Engineer: The target is UPF0102 protein CLV25_10525, from Rikenellaceae.
Target sequence: MNELGAKGEELAILYLRTNGFKVLFTNWRYGHKEVDIIAEKNNVLHFVEVKARSQFYLDEPKLAVVRKKQNNIIIAADAFMQQRNDGREASFDIVSIVFYKNHHELEFIENAFEPNF
Starting antibody, VH and VL: VH: EVQLVESGGGLVQPGGSLRLSCVASGLTFGDSIDSWVRQAPGKGLEWVSAIMGKSDHTYYSDSVKGRFTISRDSSMNTLYLQMDSLRVEDTAVYFCARNSLKETANGEGVSVFIEYWGQGTLVTVSS VL: QSVVTQPPSVSAAPGQKVTISCSGGSFISGSKGVSWYQQLPGTAPKLLIYDNSQRPSGIPDRFSGSKSGTSATLDITGLQTGDEADYYCGTFDLNRISTVFGGGTKLTVL

Backbone model:
Amino acid sequence: MNELGAKGEELAILYLRTNGFKVLFTNWRYGHKEVDIIAEKNNVLHFVEVKARSQFYLDEPKLAVVRKKQNNIIIAADAFMQQRNDGREASFDIVSIVFYKNHHELEFIENAFEPNF
Amino acid sequence: EVQLVESGGGLVQPGGSLRLSCVASGLTFGDSIDSWVRQAPGKGLEWVSAIMGKSDHTYYSDSVKGRFTISRDSSMNTLYLQMDSLRVEDTAVYFCARNSLKETANGEGVSVFIEYWGQGTLVTVSS
Amino acid sequence: QSVVTQPPSVSAAPGQKVTISCSGGSFISGSKGVSWYQQLPGTAPKLLIYDNSQRPSGIPDRFSGSKSGTSATLDITGLQTGDEADYYCGTFDLNRISTVFGGGTKLTVL
């Protein structure tokens, strides 16, 4: 894991905890698929993708999310819930972080993507 | 019992350097957010710098950025503040501080606050 | 100058009650909990209150805190001469991983 990604995950965990989420797992794997953070709040399971960027990157953090990666997260979340026999509602979220020289800006986007129908 | 013990303060000329150390017992640096807070004579508390968690991501007040460097040595359980290009306005008592995270009373998250303070070490910058 | 303000001083007689305010608009209303610190003369600060109203072990219940809207308060009842100190409120800034302190209040017990 790169240094920026590790920093982003720690900030996302702190943000979620201060906003009433209980962090259940980090970097949870199902085969080659990974979910950065699995958390719960108000009886909803949150499967969270963390996108960390330097202010010097050209790409928008939201635009860096590809549909293939979203599908992999959805598959891993289904496996997580099946293994636990968990019937709770699922939310697929993005934490987008832009690092500046001496601070960061964090955007939390709940229900950022959904399974295909 | 938690103790934070600072050392390394002293008298230094403007433009000089000092390195402050803070040795912890009863807690482990890197488990949360660890910081330096200073207090100029007769003045209030001013946050200076923090280092967060296992990623060692660092933050600085605008008044010290580019001159001060916070760091941690996990093997010695020690927090450092390297102070370079010191100015007269950096004269203060410097406190080592540990932020703790505790569940809020209403269950809606965690609160972040400074739970433990060291006794402080005096830095005097004078020509 | 502090974006979180406190009165510079307050005073009351032994046995009386004093209230110290902490005002900061969105820094208070949007905070995830206000903390209060006591600094006795010549000593390091000590935590009195966290999460608006919670007392750590060893802090007597004559110290109490609350938050309402854009301000927070620390109440001290049954004042003792040993309460003479500087008092600071603080909030945590998640975007800078920093503590924002109020300007401090000197309590004099007359």

Analyst: Every structure and every outcome discussed here is computed by a structural model; the effects are plausible, but none has been verified by measurement.

Engineer: First mutation: V112S in VH. If it were the only difference from the baseline, would predicted binding remain the same?

Analyst: No, it would decrease, and by a large margin in the predictions. The baseline stays the starting antibody. Numbering simply runs along each chain, which puts V112 in CDR-H3. There it lies lightly against L14 and T18 of the target, and S112 has no lasting contact with either. H57, in CDR-H2, also loses its hydrogen bond to target K7. Serine is smaller and more polar than valine, so it probably suits a place beside L14 less well, though such light contacts hardly account for so large a drop.

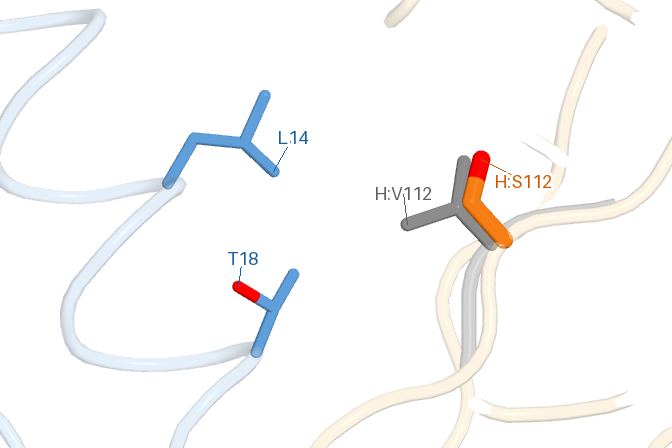
V112S in VH, with the old side chain in gray, the new one in orange and target residues L14 and T18 in blue. Only one of the repeated predictions is pictured each time, with dashes for its possible hydrogen bonds; the discussion ignores those that don't recur across predictions.

Engineer: Now two mutations together in CDR-H2 of VH, S55Q and Y59H. Is their effect on predicted affinity positive, negative or null?

Analyst: Negative; the double mutant is predicted to be worse, and the baseline is unchanged. S55 packs against target K7 and E10 and hydrogen-bonds to E10 through both its backbone and its side chain. Q55 keeps none of that and only grazes A6. Y59 packs on target H104, while H59 makes slight contact with K7 instead. M52, H57 and D62 pick up some new packing, but H57 loses its hydrogen bond to K7 and its packing on F99. The longer glutamine may not fit where the small serine sits, but with two changes at once, neither can be blamed alone.

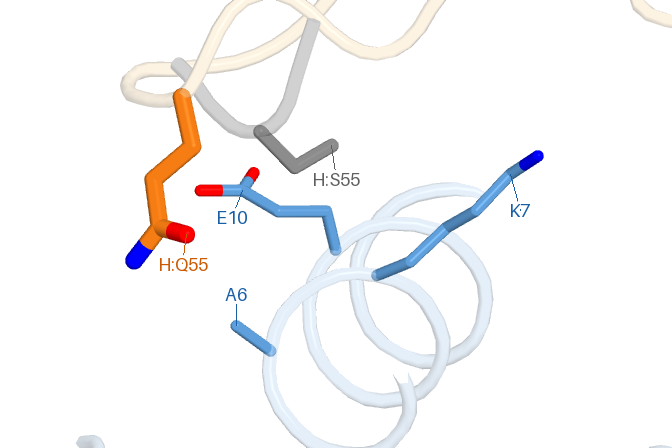
S55Q in VH, with target residues A6, K7 and E10.

Engineer: Next is H57W in VH. Would swapping the baseline for this mutant improve the predicted hit?

Analyst: No, the model calls it a setback, so the baseline holds. H57 hydrogen-bonds to target K7 and packs on K7 and F99. W57 makes more contacts of its own, spreading over E3, A6, K7 and E10 with a hydrogen bond to E10. Its neighbors pay for it: S55 loses its backbone hydrogen bond to E10 and its packing on K7, and Y59 shifts from H104 to K7. The likely reason is tryptophan's bulk, which seems to crowd the rest of CDR-H2.

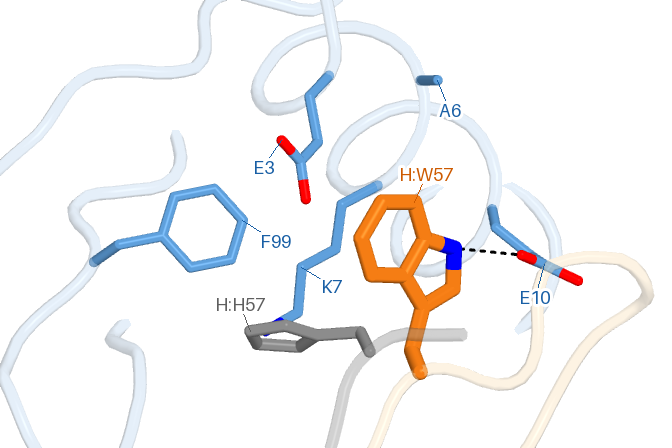
H57W in VH, with target residues E3, A6, K7, E10 and F99.

Engineer: Then a pair in CDR-H3 of VH, E108Q with V110D. Would it compromise the predicted hold on the target?

Analyst: Unlikely; the hold is predicted to tighten. This double mutant becomes the new baseline. Residue 108 pairs backbone to backbone with target G20 before and after. Residue 110 likewise keeps its backbone pairing with R17 and its packing there, while giving up T18. Elsewhere, Y59 now packs on N102 and H103, though H57 loses its hydrogen bond to K7. Aspartate puts a negative charge beside the positive R17, which is a plausible source of the gain, but the two mutations aren't separated here.

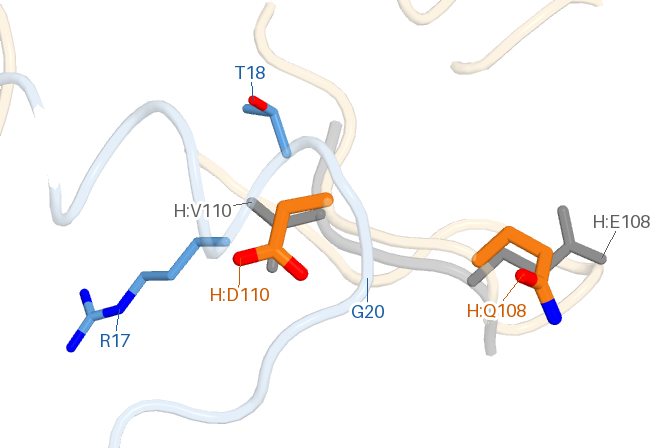
V110D and E108Q in VH, with target residues R17, T18 and G20.

Engineer: On that baseline, take K54N in VH with N95I in VL. In which direction does the pair shift predicted affinity?

Analyst: Downward, and steeply, so the baseline stays. K54, in CDR-H2, offers a backbone hydrogen bond to target E10; N54 has no lasting contact. N95, in CDR-L3, is held to H104 by backbone hydrogen bonds, and I95 loses them all. Y59 also lets go of N102 and H103, and Y60 drops its backbone bond to N102. Both positions work through their backbones, so the damage probably comes from a shifted pose more than from lost side-chain chemistry. The pair doesn't show which mutation is responsible.

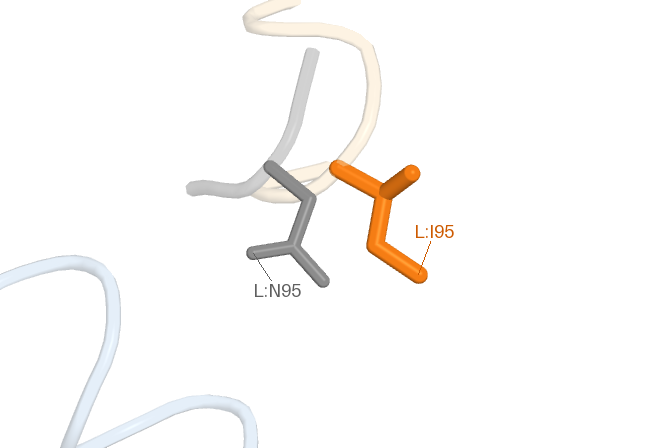
N95I in VL, with the old binder laid onto the new pose and no target residue close enough to be drawn.

Engineer: Back to position 55 in VH, this time S55L alone. Would predicted binding remain the same?

Analyst: Yes, about the same, so the baseline is kept. S55 again packs on target K7 and hydrogen-bonds to E10 through backbone and side chain. L55 gives that up for faint contact with A6 and E10. In exchange, I33 packs on L14, H57 on E10 and Y59 on K7, while H57 leaves F99 and Y59 leaves N102 and H103. Leucine can't replace serine's side-chain hydrogen bond, but the new packing nearby may offset the loss.

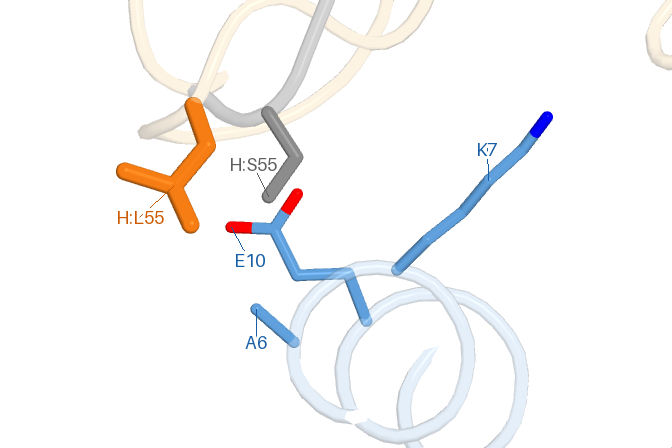
S55L in VH, with target residues A6, K7 and E10.

Engineer: And H57L in VH: positive, negative or null for predicted affinity?

Analyst: Positive. The mutant is predicted to be better and becomes the baseline. H57 packs on target K7 and F99; L57 packs on K7 and L11. Around it, I33 gains packing on L14, S55 on A6, and D62 a hydrogen bond to N102. Leucine is nonpolar, like L11, and much smaller than the tryptophan tried here earlier, so it may gain greasy contact without crowding its neighbors.

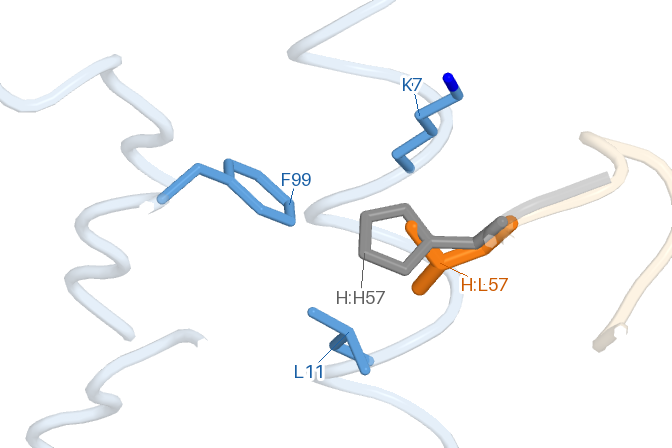
H57L in VH, with target residues K7, L11 and F99.

Engineer: G109T in VH, then. Would swapping it in improve the predicted hit?

Analyst: No, it's predicted to be a lateral change, and the baseline stays. G109, in CDR-H3, lies lightly along target R17 to G20. T109 packs more firmly on T18, N19 and G20, and L57 gains F99. Against that, I33 and M52 both come off L14, and D62 loses its hydrogen bond to N102. The added side chain brings local contact, apparently balanced by losses elsewhere.

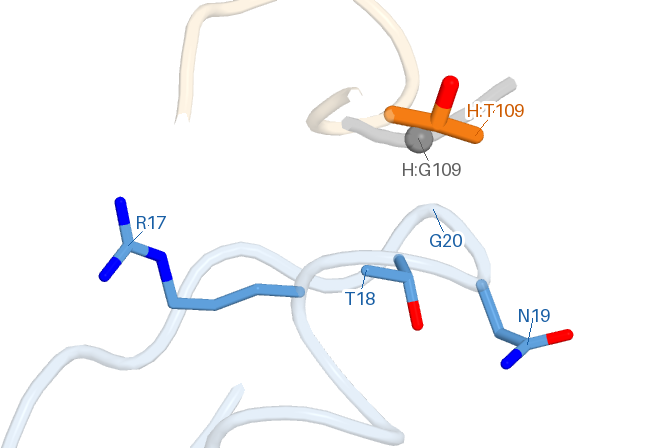
G109T in VH, with target residues R17, T18, N19 and G20.

Engineer: What about N95L in VL? Would it compromise the predicted hold?

Analyst: Unlikely; the hold is expected to stay about the same, and so does the baseline. N95 pairs backbone to backbone with target H104 and makes a further backbone hydrogen bond to it. L95 keeps only one backbone hydrogen bond there. L57 gains F99, while M52 leaves L14, and D62 and K65 lose hydrogen bonds to N102 and to the backbone of K101. Since asparagine's listed bonds come from its backbone, the surviving one may be why a nonpolar side chain is tolerated.

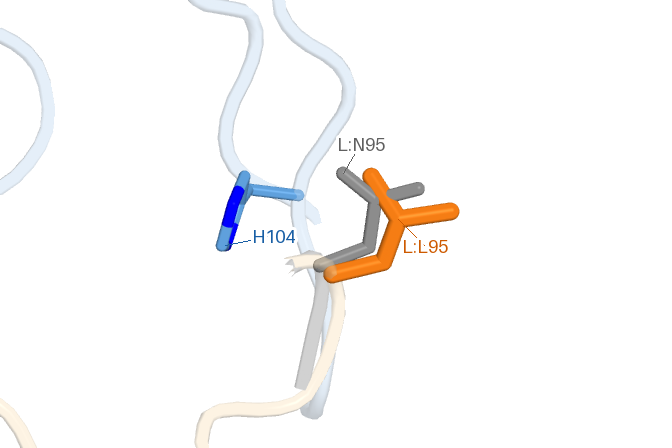
N95L in VL, with target residue H104.

Engineer: Next, D110L in VH together with R96F in VL. Which way does predicted affinity move?

Analyst: Downward; the double mutant is predicted to be worse, and the baseline remains. In this baseline, D110 forms a salt bridge with target R17 as well as pairing with its backbone. L110 keeps the backbone pairing and adds contact with T18, but it has no charge to offer R17. In CDR-L3, R96 hydrogen-bonds through its side chain to the backbone of N102 and packs on H103; F96 keeps only the packing. Losing the salt bridge is a likely contributor, though the pair leaves the shares unresolved.

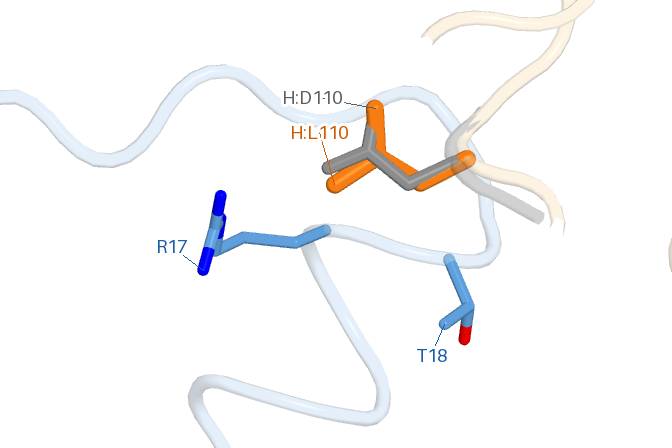
D110L in VH, with target residues R17 and T18.

Engineer: L94I in VL. If that were the only difference from the baseline, would predicted binding remain the same?

Analyst: Yes, about the same, and the baseline stands. L94, in CDR-L3, packs on target L14 and T18 and makes a backbone hydrogen bond to H104. I94 keeps L14 and the hydrogen bond, trading T18 for Y15. The two side chains are equally greasy and the same size, which fits a neutral result.

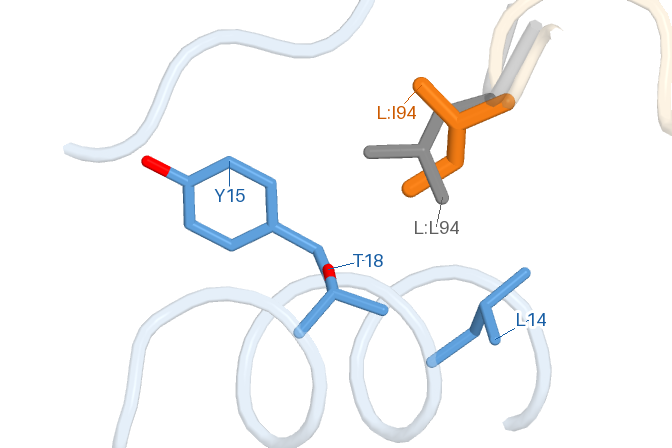
L94I in VL, with target residues L14, Y15 and T18.

Engineer: And I97L in VL: positive, negative or null for predicted affinity?

Analyst: Positive; it is predicted to be better and becomes the baseline. The contacts don't explain why. I97, in CDR-L3, packs on target L11 and H104, whereas L97 only brushes L11 and L14. L57 gains F99, but M52 leaves L14, and D62 and K65 lose their hydrogen bonds to N102 and the backbone of K101.

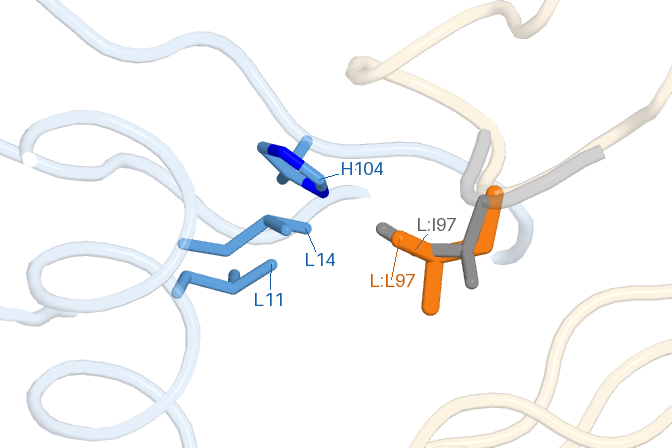
I97L in VL, with target residues L11, L14 and H104.

Engineer: Consider L101P in VH. Would swapping it in improve the predicted hit?

Analyst: No, another lateral change by prediction, with the baseline unchanged. L101, in CDR-H3, packs on target L14 and R17, and P101 does the same. D110 gains T18 and L94 gains Y15, while I33 leaves L14 and Q108 loses its backbone pairing with G20. Proline is also nonpolar, which probably preserves the contact with L14.

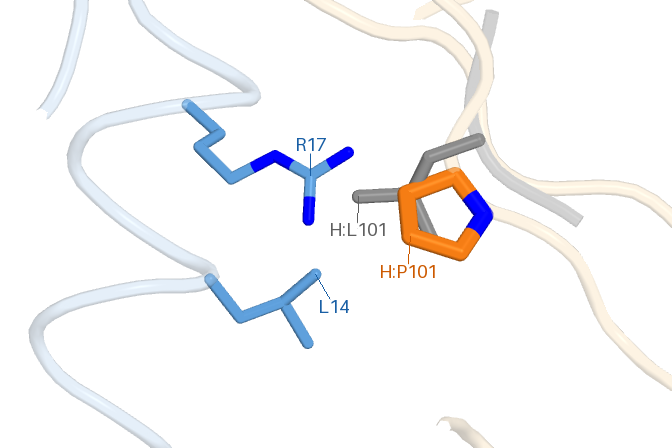
L101P in VH, with target residues L14 and R17.

Engineer: N95Q in VL. Would this one compromise the predicted hold?

Analyst: Unlikely; the hold probably stays about the same, as does the baseline. Q95 keeps both kinds of backbone hydrogen bond that N95 makes to target H104 and adds one to E105. R96 also packs on H103, but Q108 loses its backbone pairing with G20. That loss may cancel the extra polar contact.

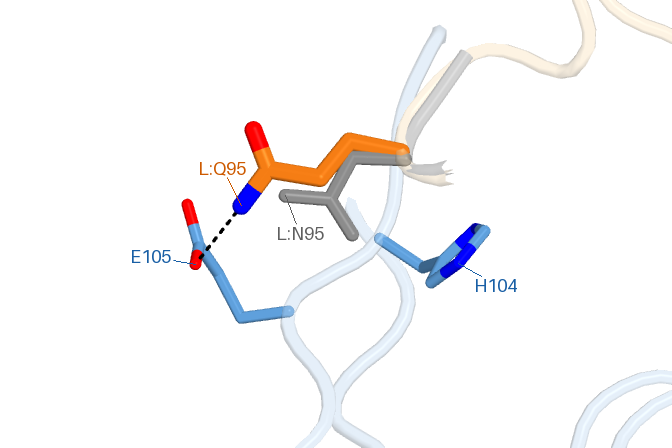
N95Q in VL, with target residues H104 and E105.

Engineer: Now L57K and Y59M together in VH. In which direction does predicted affinity shift?

Analyst: Downward, by a large margin; the baseline stays. L57 packs on target K7, L11 and F99, and K57 loses L11. Y59 packs on N102, H103 and H104 and hydrogen-bonds to H104; M59 loses H104 altogether. New hydrogen bonds from D62 and K65 don't rescue the mutant. Lysine sets a positive charge beside the positive K7, and methionine can't replace tyrosine's hydrogen bond. Either could contribute, and the pair can't apportion the harm.

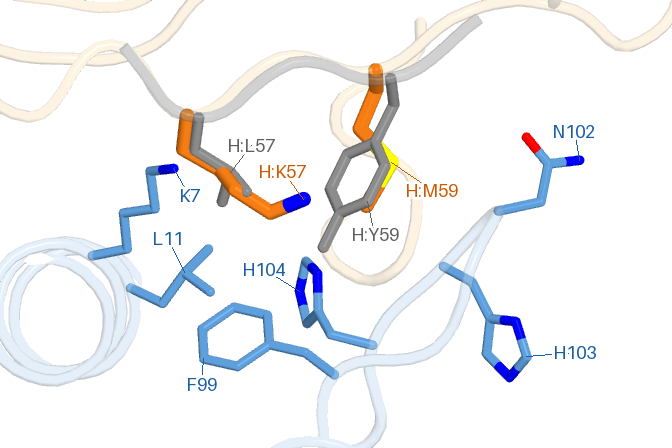
Y59M and L57K in VH, with target residues K7, L11, F99, N102, H103 and H104.

Engineer: R96Y in VL. As the only difference from the baseline, would it leave predicted binding the same?

Analyst: Yes, about the same, so the baseline is kept. In this baseline R96 only skims target N102 and H103, while Y96 packs on H103. F92 gains L14 and L94 gains Y15. An aromatic ring beside H103 seems acceptable, but the extra contact brings no predicted gain.

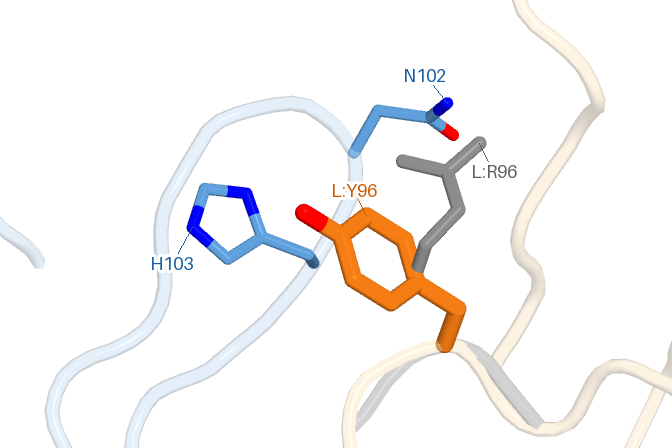
R96Y in VL, with target residues N102 and H103.

Engineer: Which design stands at the end?

Analyst: The last baseline, carrying H57L, E108Q and V110D in VH and I97L in VL. It is predicted to be far better than the starting antibody, and its modelled interface is confident.
Final antibody, VH and VL: VH: EVQLVESGGGLVQPGGSLRLSCVASGLTFGDSIDSWVRQAPGKGLEWVSAIMGKSDLTYYSDSVKGRFTISRDSSMNTLYLQMDSLRVEDTAVYFCARNSLKETANGQGDSVFIEYWGQGTLVTVSS VL: QSVVTQPPSVSAAPGQKVTISCSGGSFISGSKGVSWYQQLPGTAPKLLIYDNSQRPSGIPDRFSGSKSGTSATLDITGLQTGDEADYYCGTFDLNRLSTVFGGGTKLTVL

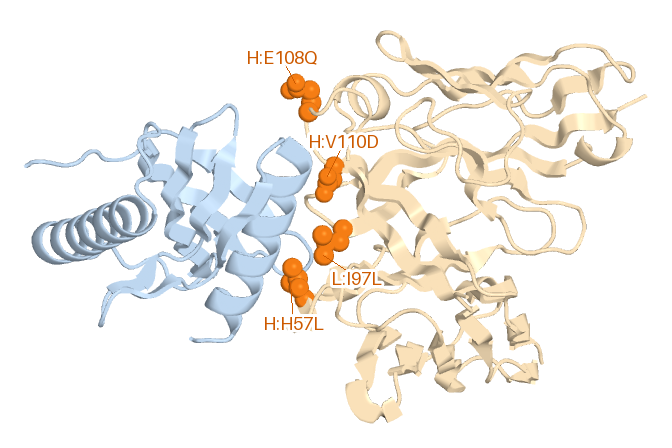
The whole final complex, with the target in pale blue, the binder in pale orange and the side chains that differ from the start as orange spheres.

Engineer: So what does this target want from a binder?

Analyst: The predictions favor a greasy center with matched polar contacts around it. At VH 57, facing K7, L11 and F99, they favor leucine over histidine. Bulky tryptophan does worse, and lysine appears only in a pair that fails badly. Y59 is worth keeping for the N102 to H104 stretch, though both of its replacements came with other mutations.

At VH 110, an acid suits R17. Aspartate arrived with E108Q and leucine was tried with R96F, so that lesson is well supported by charge but not isolated. S55 bonds to E10, yet leucine there is neutral, so those bonds don't look indispensable. V112 deserves caution: serine alone is predicted to be very costly.

In VL, position 95 holds H104 through its backbone. It tolerates leucine and glutamine, while isoleucine appears only in the failed pair with K54N. Leucine is favored at 97, for no clear reason. VL 94 accepts isoleucine and VH 101 accepts proline, both nonpolar beside L14. VH G109T and VL R96Y add contact without predicted benefit, a reminder that more contact at one residue isn't a better interface. What to avoid is bulk that displaces neighbors, positive charge near K7, and changes that loosen the backbone bonds to E10 and H104.